Designing a helical minibinder against an SCP2 domain-containing protein

Target, an SCP2 domain-containing protein from Spirotrichea (possibly one domain of it): MESFTASNNIAANFTGEELKSEEIFSMMTEYLARGEGADLSDKVGAIFQFDVRAKKGGPIVGSWEIDLKSSPPSCKKGKSSGPDATFTMIDSDFEKVCMGTLNPQMAFMQGKMKIKGNLGKATKFTPELFPPPTEENIAKYAKAKL

Starting binder, 69 residues: DDEDSEENEKFFEIILLVFAIIRLMVEVMMIRRNAESGGEDGEEAEKFIEEIEQEIDTIIGIIKELKKQ

A model of the two together, with the target as the first chain:
Amino acid sequence: MESFTASNNIAANFTGEELKSEEIFSMMTEYLARGEGADLSDKVGAIFQFDVRAKKGGPIVGSWEIDLKSSPPSCKKGKSSGPDATFTMIDSDFEKVCMGTLNPQMAFMQGKMKIKGNLGKATKFTPELFPPPTEENIAKYAKAKL
Amino acid sequence: DDEDSEENEKFFEIILLVFAIIRLMVEVMMIRRNAESGGEDGEEAEKFIEEIEQEIDTIIGIIKELKKQ
């Protein structure tokens, strides 16, 4: 009961007066602050801004920057000075996408998510930043994928 | 042009993978917070976290292969 309640506590702690996105971005801030995603900047190389509305048709009530370009990477509240892409959606849809109950492509096609920017130009993912696939790396990734 | 259509498909695939990374980061922190508040075995929680972090690396690798061609 306690472990299931912990998952539901995120939903229960976010009443209609607070954004569920606040807790989600707080977790991302904590994750990155612990140093666990330190190499994401070399691997992703992009800055994202997320603008959240409380309800459809309402104003943006919260903004967060996820900087996976700088070293160290960070997630912080506020608008980015130079985002490569900006995502806009209502809080409940953002939660659903982050929890895996709403497909991001479907959200975009249904008009629930708006995207401004050009991730293709801004995110210069290059294979040179990873070691070439060896038999050991391929076996490891194939096992994890299966 | 076919390049424009291919760029759009790559764009959506990158978006899906970015949100998958976000979801996995959130899952790691939920597991950690639950283990700390519940007094459960921290070694078991860290084992699950290691598996999730390997999945993040796998997703990043998929993103890089998609940009390769």

The site is a largely helical region of the target, with a hydrophobic floor that includes the strand residues Phe48, Phe50, Phe87 and Ile115. Target Glu23, Glu30, Glu36 and Lys43 add charges around it. The binder's first helix makes most of the contacts, and its second helix passes target Lys43. All structures and outcomes here are computed predictions, and none has been checked in the lab.

1. The first round combines I22N, R33M and E36A, and predicted affinity falls sharply. Binder Ile22 normally rests against target Met28 and Phe50, while binder Arg33 pairs with target Glu23 and Glu30. The variant cannot be placed reliably. Putting an amide into a hydrophobic patch and removing salt bridges could each be responsible.

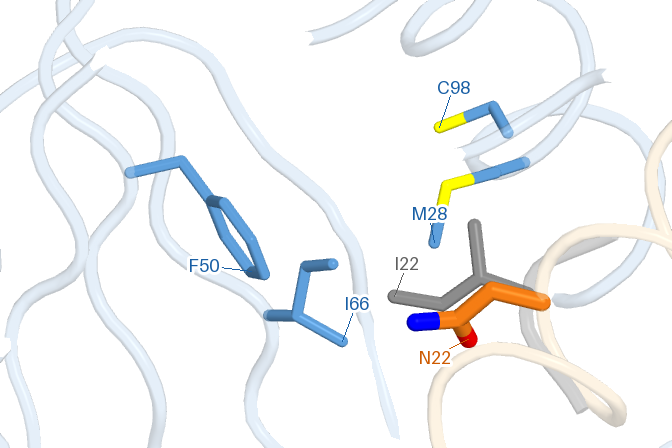
I22N overlaid on the earlier pose, with the old side chain gray, the new one orange, and target Met28, Phe50, Ile66 and Cys98 blue. Only one of the repeated predictions is pictured each time, with dashes for its possible hydrogen bonds; the text counts only contacts that most of the models share.

2. With I15K, R33I and I60Q, the design badly underperforms the start in silico and has no dependable binding mode. Binder Ile15 sits on target Phe87 and Ile115, where lysine would probably bury an unpaired charge. The Arg33 charge also goes, and glutamine replaces the isoleucine lying against target Lys43, so the blame cannot be divided.

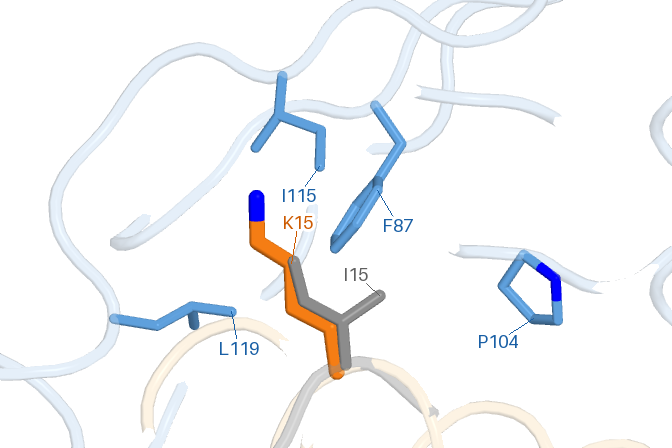
I15K overlaid on the earlier pose, with target Phe87, Pro104, Ile115 and Leu119.

3. F19H and K67L lower predicted affinity, so the starting design stays. Binder Phe19 nestles among target Phe50, Phe87, Phe94, Val97, Pro104 and Met113, whereas binder Lys67 leans on target Lys124. The new contacts are uncertain, but a polar imidazole seems poorly suited to that oily pocket.

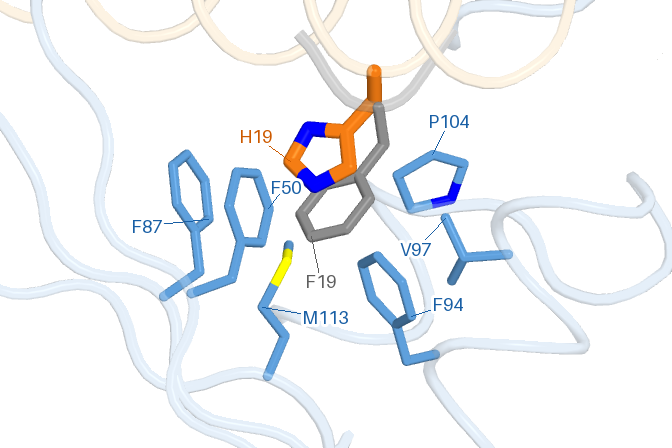
F19H among target Phe50, Phe87, Phe94, Val97, Pro104 and Met113.

4. Next come F12L and N34A. Predicted affinity rises, making this the best design so far. Binder Leu12 keeps the ring's contacts with target Gln105 and Phe108, reaches Met109 and adds a backbone hydrogen bond to Gln105. Binder Phe11 and Ile15 now also touch target Phe108, suggesting a snugger fit. N34A removes only a glancing contact with target Ser3, though alanine may help the helix form.

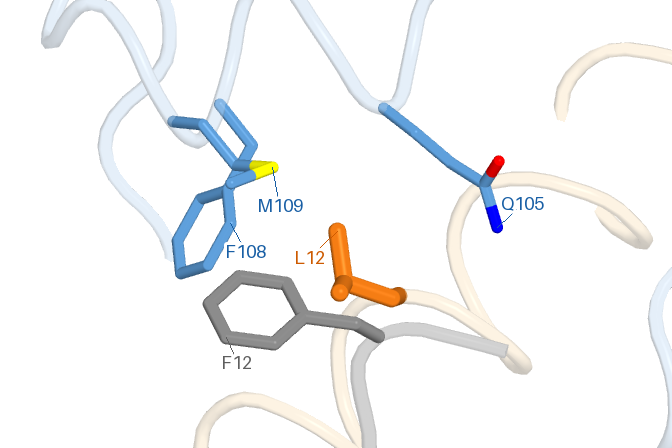
F12L beside target Gln105, Phe108 and Met109.

5. F11Y with L66A leaves predicted affinity about level, and neither is kept. The binder shifts, and its Tyr11 retains target Phe108 and Ile115 but loses Leu119, so the added hydroxyl brings no evident benefit. Binder position 66 has no lasting target contact either way.

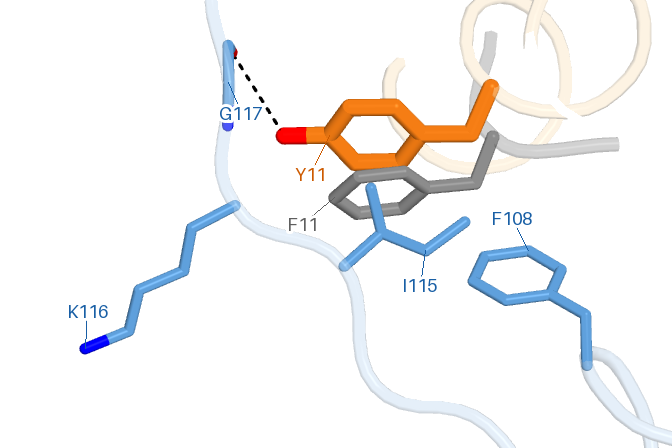
F11Y with the old binder overlaid on the new pose, near target Phe108, Ile115, Lys116 and Gly117.

6. This round tries L12F, D57W and I60Q, which underperform in silico and are dropped. The reversion undoes part of round 4. Meanwhile, tryptophan cannot make the salt bridge from binder Asp57 to target Lys43, and glutamine offers that lysine's carbon chain less hydrophobic surface than binder Ile60 does. Without a trustworthy pose, all remain plausible causes.

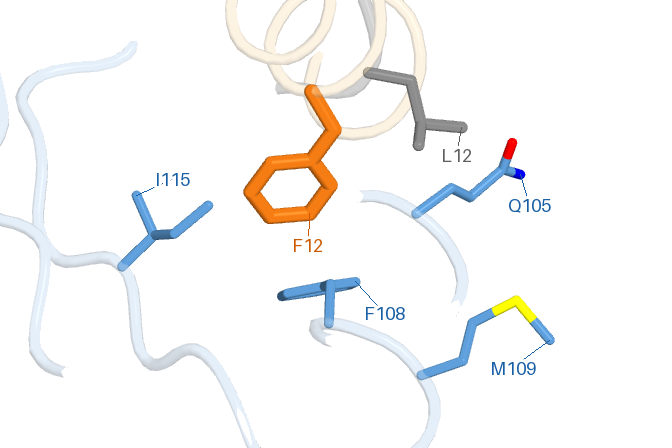
L12F beside target Gln105, Phe108, Met109 and Ile115.

7. After R33K and K67F, predicted affinity hardly moves, and the round 4 design stands. Binder Lys33 keeps target Met27 and the salt bridge to Glu30, but gives up arginine's links to Glu23 and Ser26. Binder Phe67 loses the lysine's contact with target Phe125. Apparently arginine's full network is dispensable here.

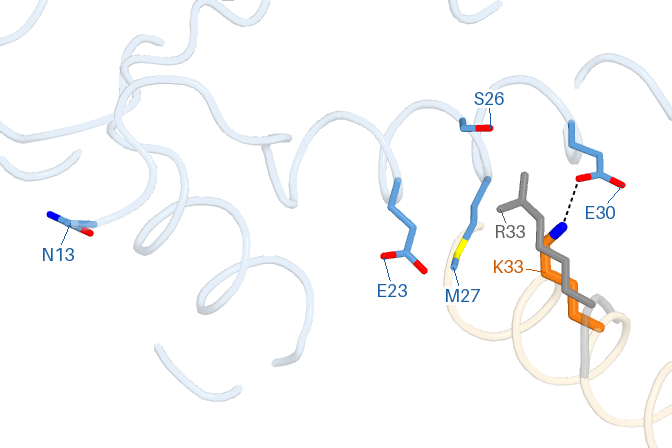
R33K with target Glu23, Ser26, Met27 and Glu30.

8. F11T, I59F and L66K together roughly match the best design so far in silico and are not adopted. In a shifted pose, the smaller binder Thr11 holds target Phe108 but loses Ile115 and Leu119. Binder Phe59 and Leu17 pick up target Phe130, which may compensate, while binder Lys66 stays out of the interface.

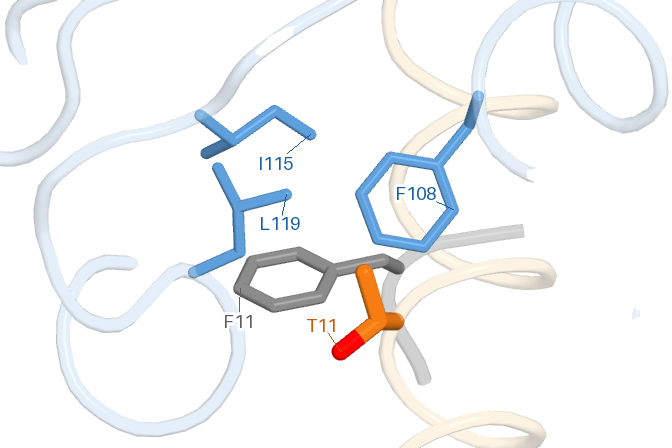
F11T near target Phe108, Ile115 and Leu119.

9. With L16F and F19L, predicted affinity rises, and both are carried forward. The aromatic ring effectively moves one turn along the first helix. Binder Leu16 only grazes target Gln105, whereas Phe16 lies against target Pro104, Gln105 and Phe108. Binder Leu19 gives up target Phe94 and Val97 but still meets Phe50, Phe87, Pro104 and Met113. The pose adjusts and the Leu12 hydrogen bond disappears, so the new packing may outweigh those losses. Neither mutation is tested alone.

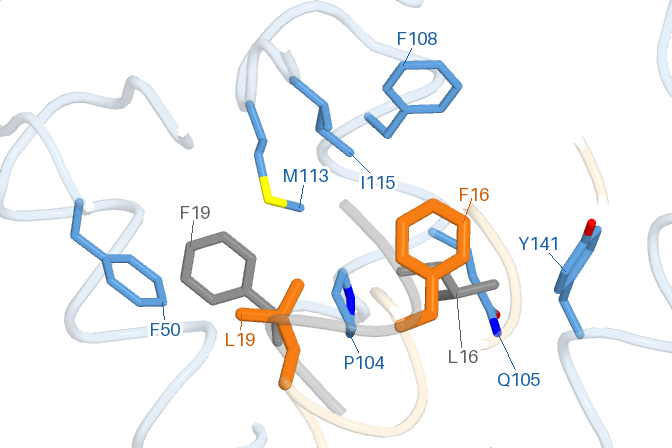
L16F and F19L with target Phe50, Pro104, Gln105, Phe108 and Met113.

10. I22V, M29L and I56L bring a large fall in predicted affinity, with no reliable pose. Valine may underfill the space binder Ile22 occupies between target Met28, Phe50 and Ile66. Branched leucine may not follow the path of binder Met29 across target Met27, Glu30 and Tyr31. Binder Ile56 merely brushes that tyrosine. Staying hydrophobic is evidently not enough.

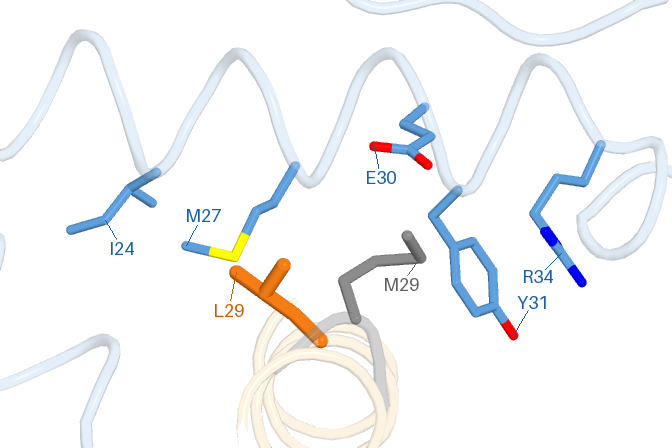
M29L overlaid on the earlier pose, with target Met27, Glu30, Tyr31 and Arg34.

11. The set F11H, L12T and L17M underperforms heavily in silico. Beforehand, binder Phe11 touches target Ala85 and Phe125, and binder Leu12 touches target Phe108 and Phe130. Afterwards the binder is displaced, with His11 on target Leu119, Thr12 on target Ala122 and Met17 on target Phe130. Making adjacent hydrophobic positions polar probably costs more than these contacts return.

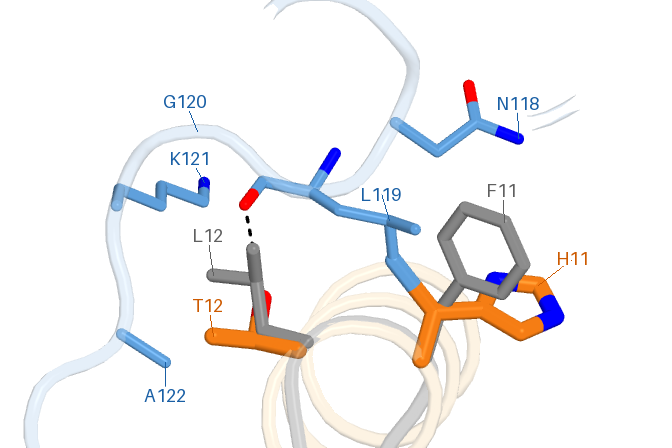
F11H and L12T with the old binder overlaid on the new pose, near target Asn118, Leu119, Lys121 and Ala122.

12. R23K, G39E and K64V outperform the round 9 design in silico and are all kept. Binder Lys23 rests on target Cys98 and Gly100 as arginine does, Val64 preserves the contact with target Lys43, and the binder's loop residue Glu39 has no steady partner. Binder Lys67 gains a hydrogen bond to the target Lys43 backbone. Removing a positive charge beside that target lysine could help, but the mutations are not separated.

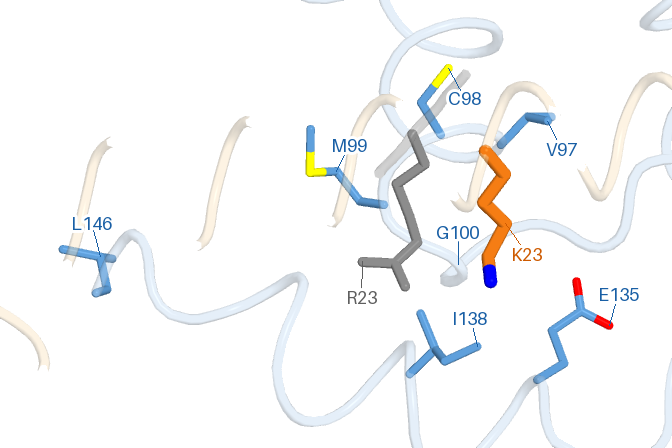
R23K near target Val97, Cys98, Met99 and Gly100.

13. On adding R32A and I60E, predicted affinity falls steeply. Binder Arg32 forms a salt bridge with target Glu36 despite the nearby target Arg34, whereas Ala32 just skims target Met27. Binder Ile60 covers target Leu40 and Lys43, but Glu60 scarcely reaches the lysine, so opposite charges do not guarantee a pair. The binder moves and loses packing at Phe16, Leu19 and Ile22, suggesting that edge contacts help seat the core.

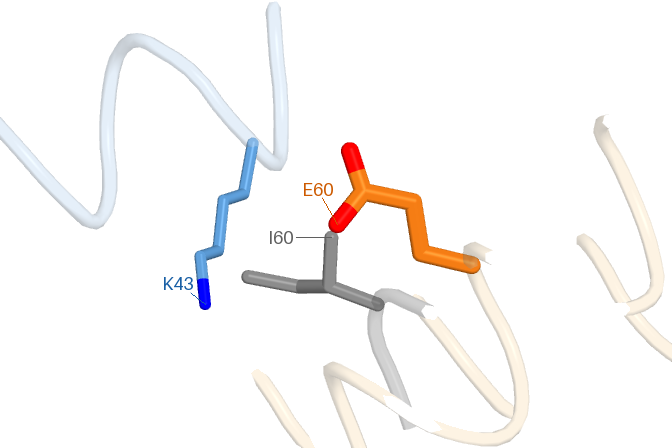
I60E with the old binder overlaid on the new pose, beside target Lys43.

14. I22L, E40I and F48R raise predicted affinity, giving a new best design so far. Binder Leu22 meets the same target Met28, Phe50 and Ile66, and binder positions 40 and 48 have no consistent target contact before or after. Nearby, binder Met25 trades target Leu40 for Leu32. Leucine's shape may fit better, but the contacts do not clearly explain the gain.

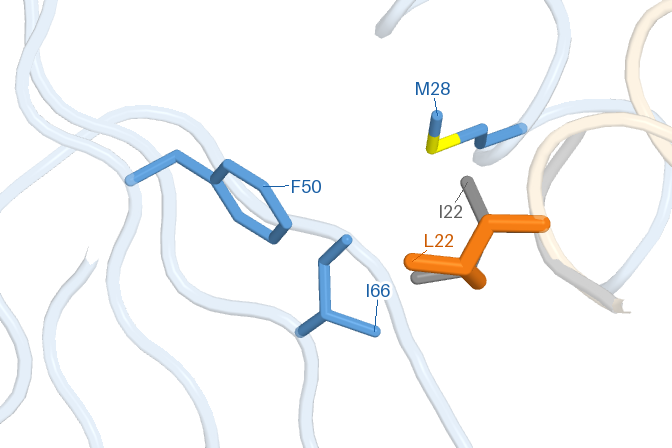
I22L with the old binder overlaid on the new pose, among target Met28, Phe50 and Ile66.

15. E9R and E27Q make little difference in silico and are left behind. Binder Glu9 lightly touches target Phe130 and Pro131, while Arg9 hydrogen bonds to the target Leu129 backbone. Binder Gln27 just reaches target Cys98, and binder Phe16 loses target Tyr141. These small changes may cancel.

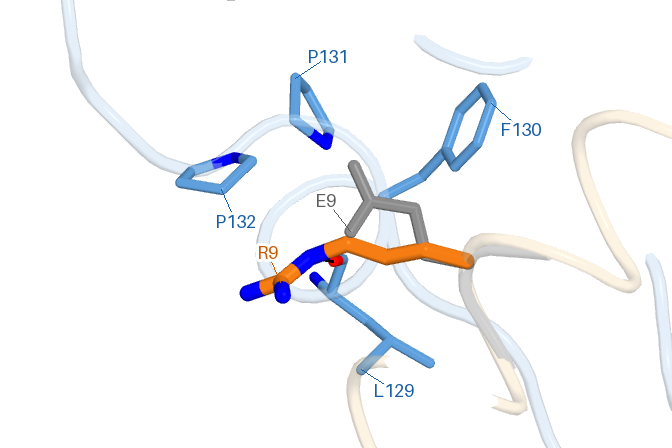
E9R beside target Leu129, Phe130, Pro131 and Pro132.

16. E27Q returns with I31S, and predicted affinity holds steady, so neither is retained. Both binder positions start without regular target contacts, and Gln27 now hydrogen bonds to the target Cys98 backbone. Such a bond may add little because it replaces one with water.

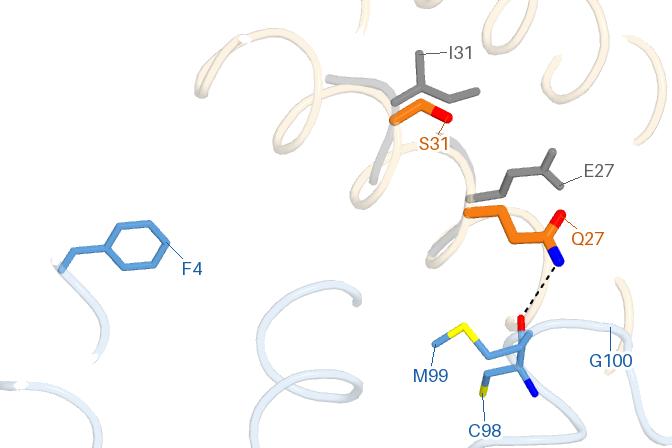
E27Q and I31S with target Phe4, Cys98, Met99 and Gly100.

17. For L19R with E53R, predicted affinity falls a long way, and no convincing pose emerges. Binder Leu19 sits against target Phe50, Phe87 and Met113, which offer no countercharge for arginine. That is the likelier problem, consistent with round 3. However, E53R also replaces a hydrogen-bond partner of target Tyr31, even though it could relieve repulsion from target Glu36.

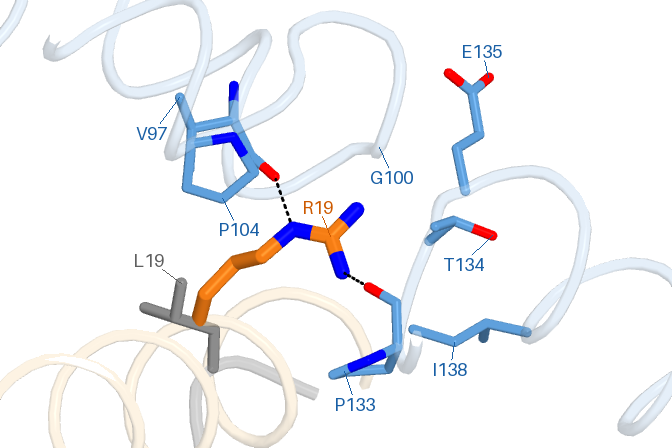
L19R with target Val97, Gly100, Pro104, Glu135 and Ile138.

18. E27Q, I60L and I63V leave predicted affinity essentially unchanged and are not kept. Binder Leu60 covers target Leu40 and Lys43 just as isoleucine does, which probably explains the tolerance. Binder position 63 remains marginal, and Gln27 finds no stable partner this time.

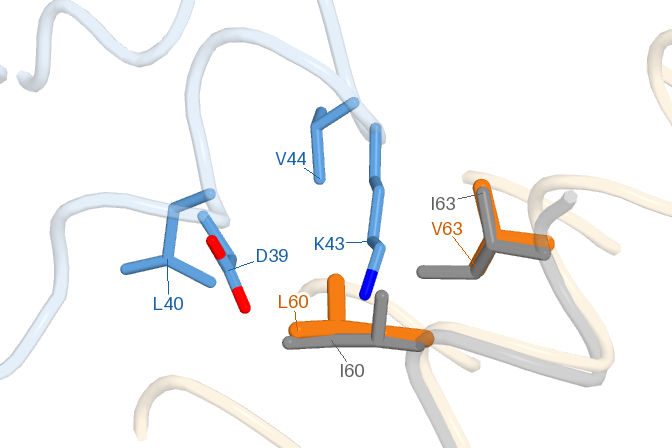
I60L and I63V near target Asp39, Leu40, Lys43 and Val44.

The overall best is the round 14 design, which far outperforms the start in silico and has a confidently modelled interface. It carries F12L, L16F, F19L, I22L, R23K, N34A, G39E, E40I, F48R and K64V.

Final binder: DDEDSEENEKFLEIIFLVLAILKLMVEVMMIRRAAESGEIDGEEAEKRIEEIEQEIDTIIGIIVELKKQ

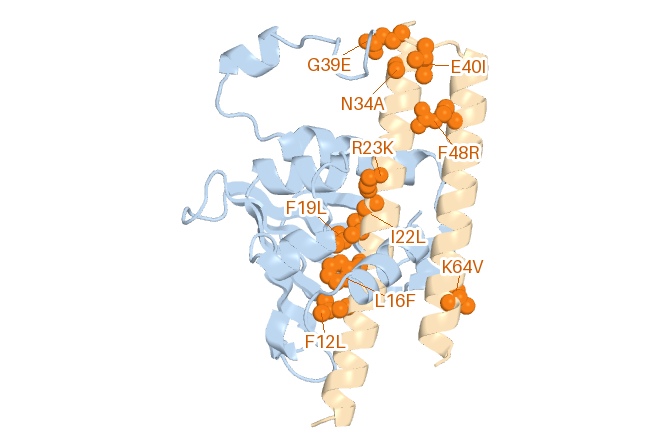
The final complex, with the target pale blue, the binder pale orange and side chains that differ from the start as orange spheres.

For this target, the predictions favor a continuous hydrophobic face on the binder's first helix. Binder Ile15, Leu19 and Leu22 cover the floor around target Phe50, Ile66, Phe87 and Ile115, while binder Leu12 and aromatic Phe16 engage target Phe108. Further along, binder Met25 and Met29 lie against target Tyr31. Shape seems to matter more than bulk, since leucine replaces phenylalanine at both 12 and 19 in improved designs. Binder position 11 appears more tolerant.

Around that face, the predictions favor binder Arg32 opposite target Glu36, a positive side chain at 33 opposite target Glu30, and isoleucine or leucine at 60 against target Leu40 and Lys43. They disfavor polar or charged residues at binder positions 12, 15, 19, 22 and 60, loss of the charge at 32 or 33, and the combination containing I22V and M29L. Extra peripheral hydrogen bonds from positions 9 and 27 bring no clear gain. Every round changes several residues, so these preferences for individual positions remain inferences.